# Mutations in a minibinder against a bacterial translation elongation factor-like protein

The target was a bacterial translation elongation factor-like protein.

Target sequence: MAKKIGIVIHVFGKISVAILKLESELKVGDSIQFKGKHTDFTQAIESIQVNHEQIQKAQKGDDVGVKTTQSVEEGDEVFLAE

Starting minibinder sequence: GNFLDDVDLDDEDDEDFFDAIAYLLYLIMNAMGRPMTSKDIRKFRSIYKTMSKEARKELFERLKEMAAQQ

Here is the predicted structure of the unmutated complex.
């Protein structure tokens, strides 16, 4: 079973940025899967932004910005991929 | 680099520029402990649509300055 690590709470689609509310840690280099009604794809995380800073590791409870490789929607679930 | 490094202020597509400005505002408000909701972002979009191109560029520059002060 894939581990759910967060949910998409905001989308800035024209700049390919999604805001995730984390339920578990997320690190640069992790692969994550976005899943929702219209969404099912996996990508690597190349960068994470919290409070105007690029960081290597974000914690449970953080709101983090990530670049997305495909379209996502608010409410999409985020899973740690293998 | 940051997520806004490639934003072109002379881009004729207002929707592209809006997302850059809205993201920057979101970051500032979040740092101030007042994170914007989706409703707040939609309200801001309505205000943004009434602004001239010059006002939008000035807003973007002012928000970048505010973010740098964080």

All structures and binding outcomes described here were computed rather than measured.

## T37G

The first mutant carried the loop mutation T37G and was predicted to bind about as well as the template (the best design so far, here the starting sequence). Threonine and glycine both only grazed target H10, so the side chain probably contributed little. The template was kept.

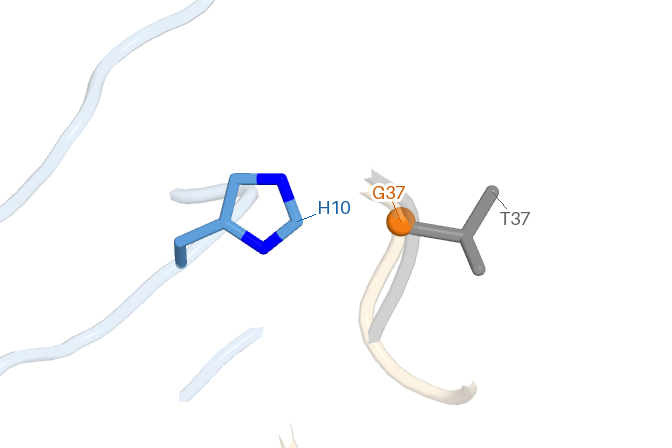
T37G beside target H10, with the old side chain gray, the new one orange and target residues blue. Here and below, any dashes link polar atoms that lie close in one sampled model; the text follows the consensus of the predictions, so the two can differ.

## G1W/Y26F

Pairing N-terminal G1W with Y26F in helix 1 left predicted affinity essentially unchanged, and neither was adopted. W1 lay against target Q49 and Q54, whereas glycine had only brushed Q54. F26 retained tyrosine's packing on target H10 and I19 but lost F12. The effects may have been small or may have cancelled.

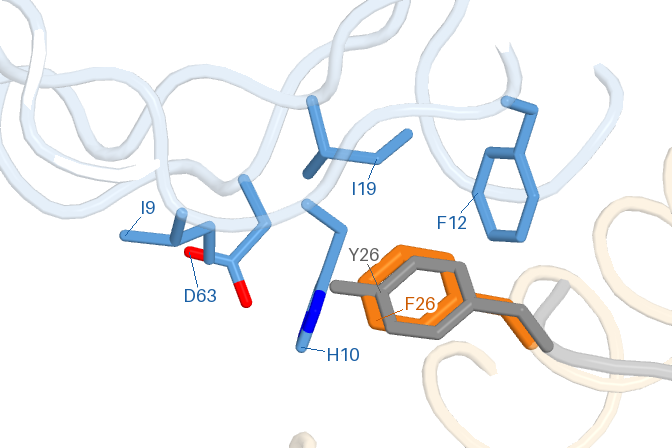
Y26F among target H10, F12, I19 and D63.

## F3W/Y26S

The F3W/Y26S mutant greatly underperformed the template in silico and was discarded. Binder loop residue F3 had covered target V17, Q49, G65, V66 and K67, while Y26 had covered H10, F12 and I19. The mutant could not be placed reliably. Tryptophan may have been too bulky, or serine too small to replace a ring.

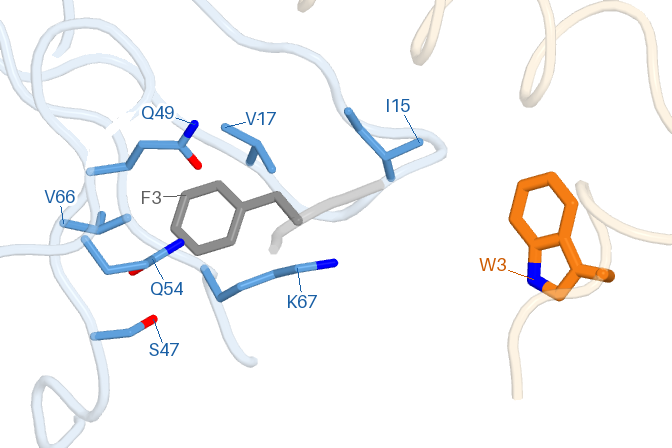
F3W, laid onto the template's pose, near target V17, Q49, V66 and K67.

## L4W/I41T

L4W/I41T was expected to reduce affinity and was not retained. In helix 2, I41 had rested on target H10 and F12, but the smaller, polar threonine made no lasting contact. Binder loop position 4 merely traded a glancing contact with target I15 for one with Q49. Lost hydrophobic packing seemed the likelier cause, although neither mutation was tested alone.

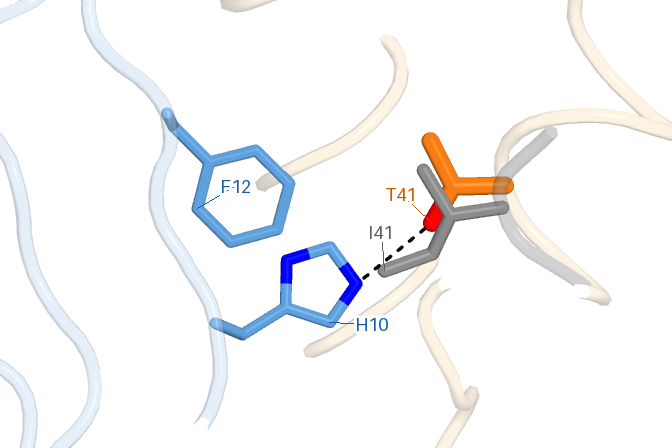
I41T beside target H10 and F12.

## F3S/L27Q

Predicted binding held steady with F3S/L27Q, so the template stood. Serine gave up the broad target contacts of F3. In helix 1, Q27 reached target N51 as well as leucine's partner H52, and binder A31 also met N51. These gains may have compensated, or F3 mattered less than its footprint suggested.

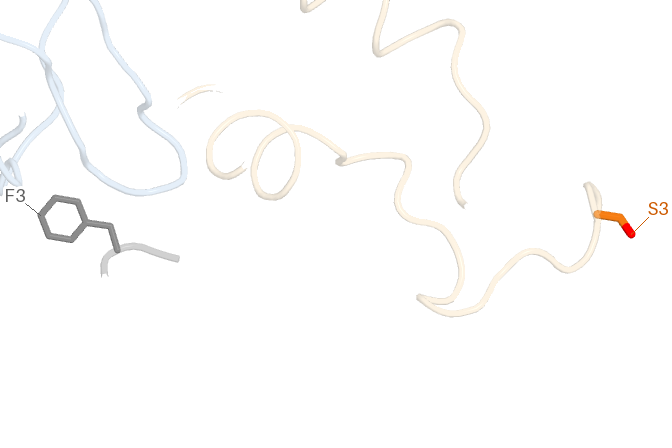
F3S, with the old binder laid onto the new pose and no target residue close enough to draw.

## E15Y/N30E

The helix 1 mutant E15Y/N30E matched the template in silico and was set aside. Y15 leaned on target K14, which glutamate had scarcely reached. E30 lost asparagine's hydrogen bond to target N51 and brought a negative charge close to target D63. Added packing may have offset that repulsion.

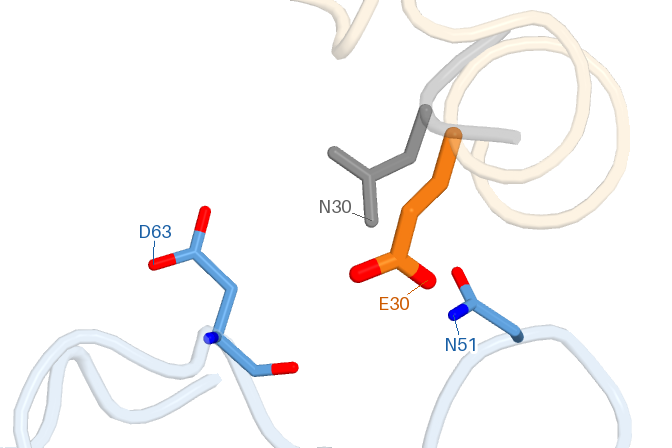
N30E near target N51 and D63.

## Y23F

Y23F, in helix 1, was predicted to bind better and became the template. Removing the hydroxyl cost a hydrogen bond to target Q49, but the ring stayed on target F12, I15, V17 and I19. This nonpolar patch plausibly preferred a ring with no polar group to desolvate. Elsewhere, binder A67 replaced L27 against target H52, and binder F3 and A31 gained target S47 and N51, respectively.

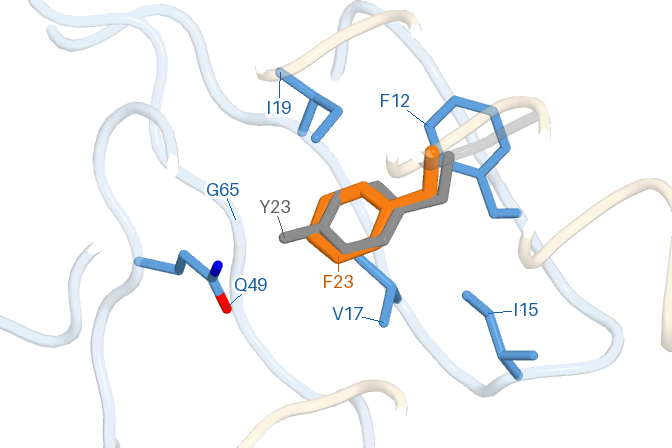
Y23F among target F12, I15, V17, I19 and Q49.

## D16V

D16V made no appreciable difference to expected affinity and was not carried forward. Both side chains at this helix 1 position lay against target K14, suggesting that the contact did not depend on a negative charge.

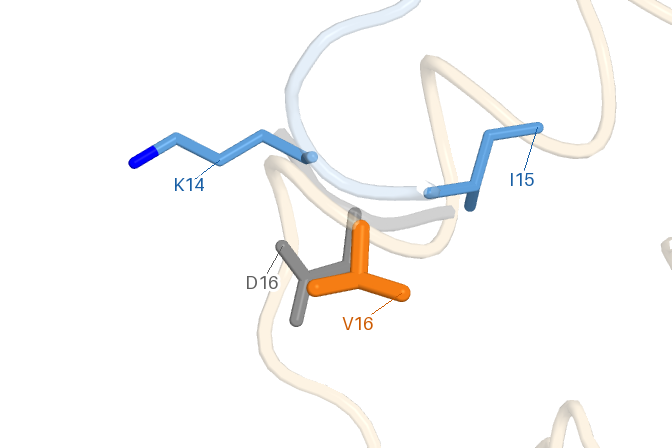
D16V beside target K14 and I15.

## F23M/A67T

With F23M/A67T, the design was predicted to bind far worse, and the template remained. M23 still touched target F12, I15 and V17 but no longer I19. In helix 3, T67 contacted target H52 just as alanine had. A flexible methionine probably filled the hydrophobic patch less well than a flat ring, though threonine may have shared the blame.

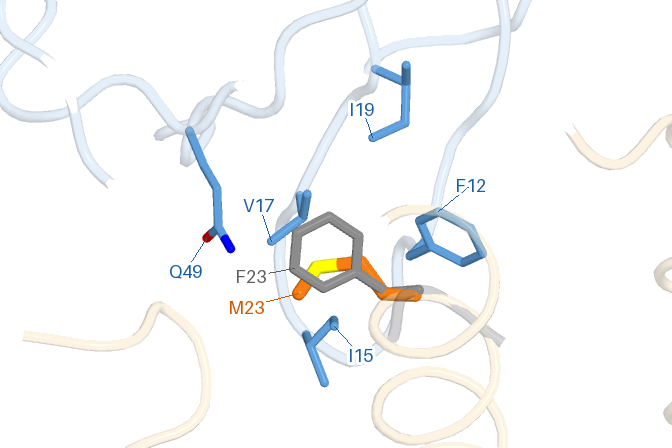
F23M among target F12, I15, V17 and I19.

## D16T/Y26W

The D16T/Y26W mutant outperformed the template in silico, and both mutations were adopted. T16 preserved the contact with target K14. In the template, Y26 had touched target H10, F12 and I19 and hydrogen-bonded to D63; tryptophan kept H10 and I19, lost F12 and packed against D63 instead. Its larger ring may have covered these strands better, but its effect was not isolated.

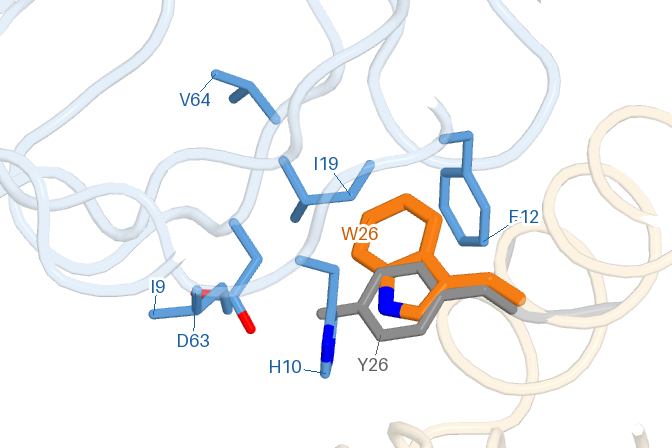
Y26W among target H10, F12, I19, D63 and V64.

## L9P/A67L

L9P/A67L was expected to enhance affinity and entered the template. Leucine extended alanine's contact with target H52 to the neighboring N51, plausibly burying more of that loop. Binder position 9 had no persistent target contact before or after, although proline might have helped by stiffening its own loop.

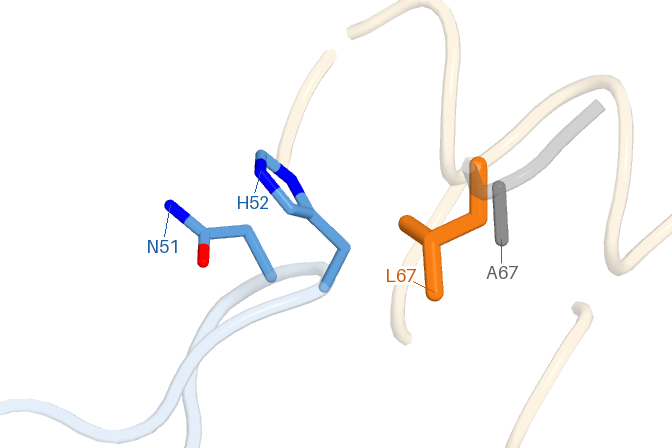
A67L beside target N51 and H52.

## K39R/Y48F

The helix 2 pair K39R/Y48F performed on a par with the template in silico and was dropped. Neither position engaged the target steadily in either design, consistent with conservative changes outside the interface.

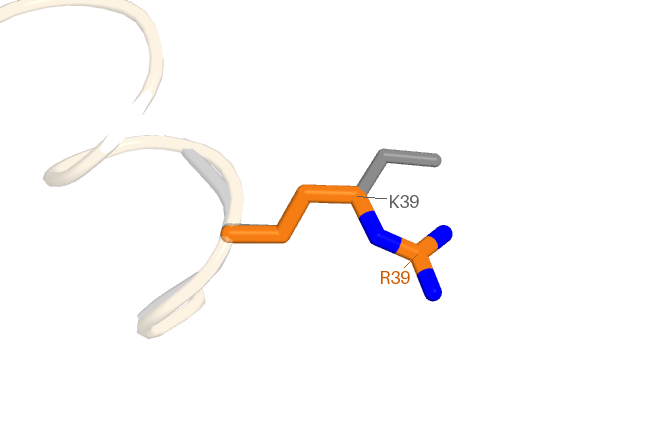
K39R, with no target residue close enough to draw.

## R45E/E61R

Two charge reversals, R45E/E61R in helices 2 and 3, left modelled affinity about level and were not kept. Neither the old nor the new residues held a target contact. Elsewhere, binder N30 gained hydrogen bonds to the backbone of target V50 and D63, and binder M36 lost its backbone bond to target H10, without evident net benefit.

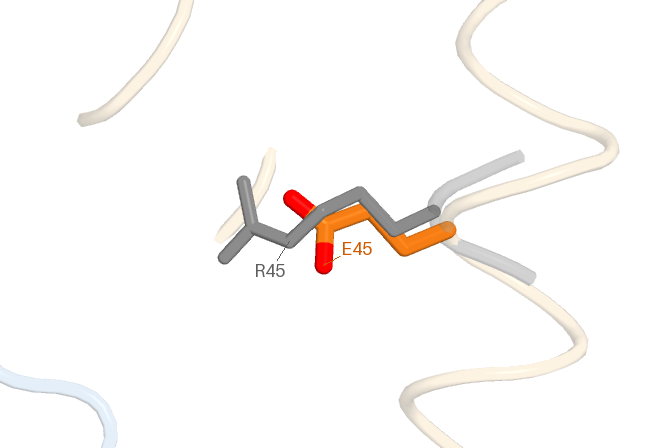
R45E, with no target residue in drawing range.

## M36H/L67H

M36H/L67H underperformed in silico and was rejected. Binder loop position 36 kept its backbone hydrogen bond to target H10. H67 packed against target N51 and H52, as leucine had, and added hydrogen bonds to their backbone. Meanwhile, binder F3 lost target Q54 and binder F23 lost target Q49. The new bonds may not have repaid the cost of burying a polar ring, but the cause remained uncertain.

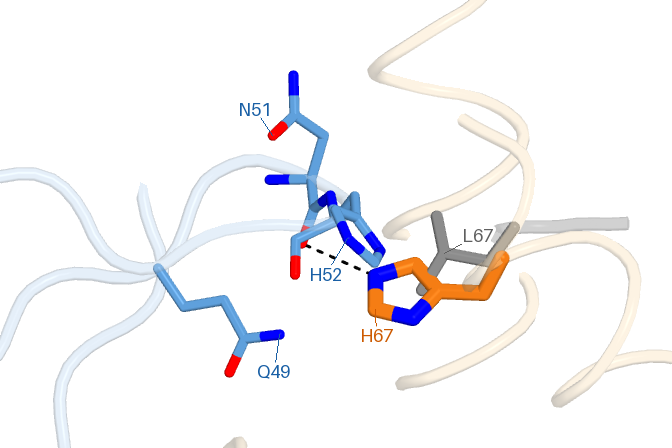
L67H near target Q49, N51 and H52.

## E15A/Q70R

Weaker binding was predicted for E15A/Q70R, leaving the template in place. Alanine still touched target K14 but lacked glutamate's complementary charge, and C-terminal R70 lost glutamine's faint contact with target H52. Both mutations made the binder more positive, perhaps reducing attraction to K14, though the contacts alone offered little explanation.

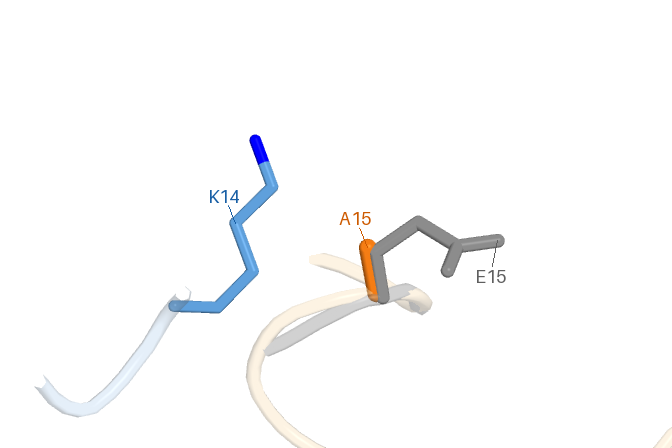
E15A beside target K14.

## E12V/A31G

The E12V/A31G mutant was predicted to bind better and replaced the template. Binder loop position 12 stayed off the interface, while G31 in helix 1 lightly touched target V50 and N51, where alanine had made no stable contact. Binder N30 gained hydrogen bonds to the backbone of target V50 and D63, and binder L4 met target I15, although some contacts with target Q49 and H10 lapsed. Removing a methyl group may have let the helix settle closer, but E12V could also have contributed.

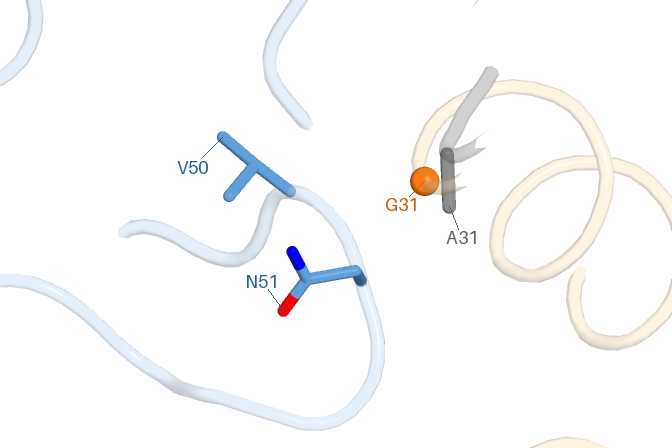
A31G beside target V50 and N51.

## L27V

On its own, L27V was expected to reduce affinity, so leucine stayed. L27 had spanned target Q49, V50 and N51, whereas valine contacted Q49 and H52. Binder N30 exchanged its bonds to the target backbone for one to N51, and binder L67 lost target N51. The shorter, β-branched side chain apparently disturbed the fit along this loop.

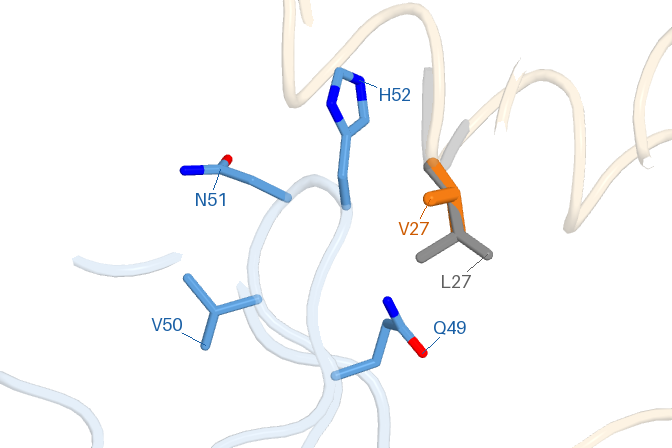
L27V among target Q49, V50, N51 and H52.

## A22R/F23P

A22R/F23P underperformed by a wide margin in silico and was discarded. Binder A22 had sat against target F12, and F23 against F12, I15, V17 and I19, but the mutant yielded no dependable binding arrangement. Proline removed the ring and probably distorted helix 1, while arginine may have crowded a site suited to alanine.

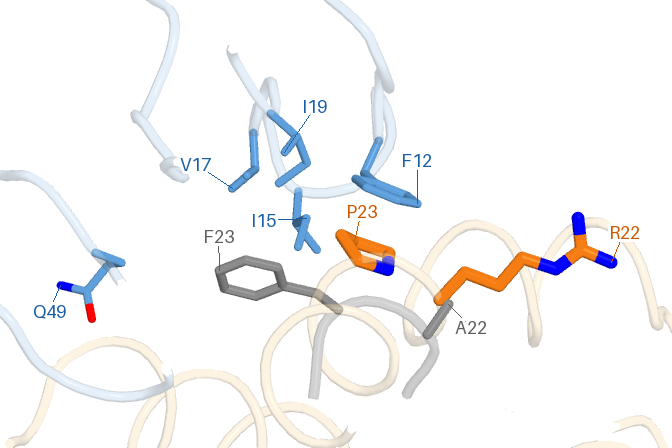
A22R/F23P near target F12, I15, V17 and I19.

## The final design and the target's preferences

The best design combined L9P/E12V/D16T/Y23F/Y26W/A31G/A67L. It was predicted to bind far better than the starting minibinder, with a confidently modelled interface.

Final sequence: GNFLDDVDPDDVDDETFFDAIAFLLWLIMNGMGRPMTSKDIRKFRSIYKTMSKEARKELFERLKEMLAQQ

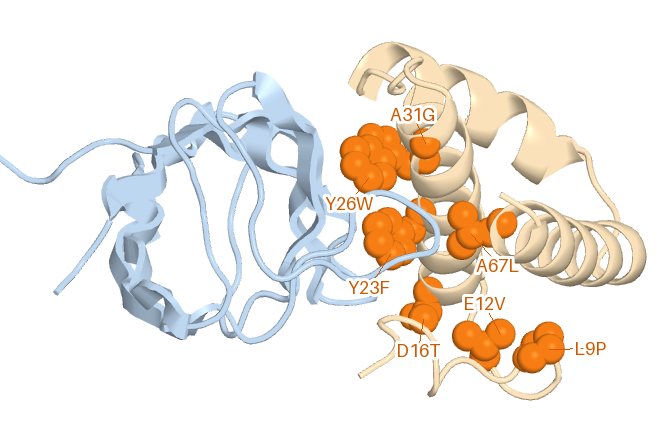
The final complex, with the target pale blue, the binder pale orange and side chains that differ from the start as orange spheres.

The predictions favored an interface built on binder helix 1, with phenylalanine at 23 over target F12, I15, V17 and I19, and a large aromatic at 26 reaching I19 and D63. Alongside, small A22 met target F12, and binder D19 hydrogen-bonded to the backbone of target G13 and K14. Along target Q49 to H52, the preferred combination was leucine at binder positions 27 and 67, a neutral hydrogen-bonding asparagine at 30 and glycine at 31. Helix 2 supplied hydrophobic I41 against target H10 and F12, and a hydroxyl at S38 bonding to target I9, H10 and E74. Binder F3 made broad contacts but was dispensable when paired with L27Q.

The predictions argued against valine at binder position 27. On the less certain evidence of paired mutations, they also disfavored losing the ring at 23 or 26, proline within helix 1, polar replacements at 41 or 67, and the added positive charge of E15A/Q70R.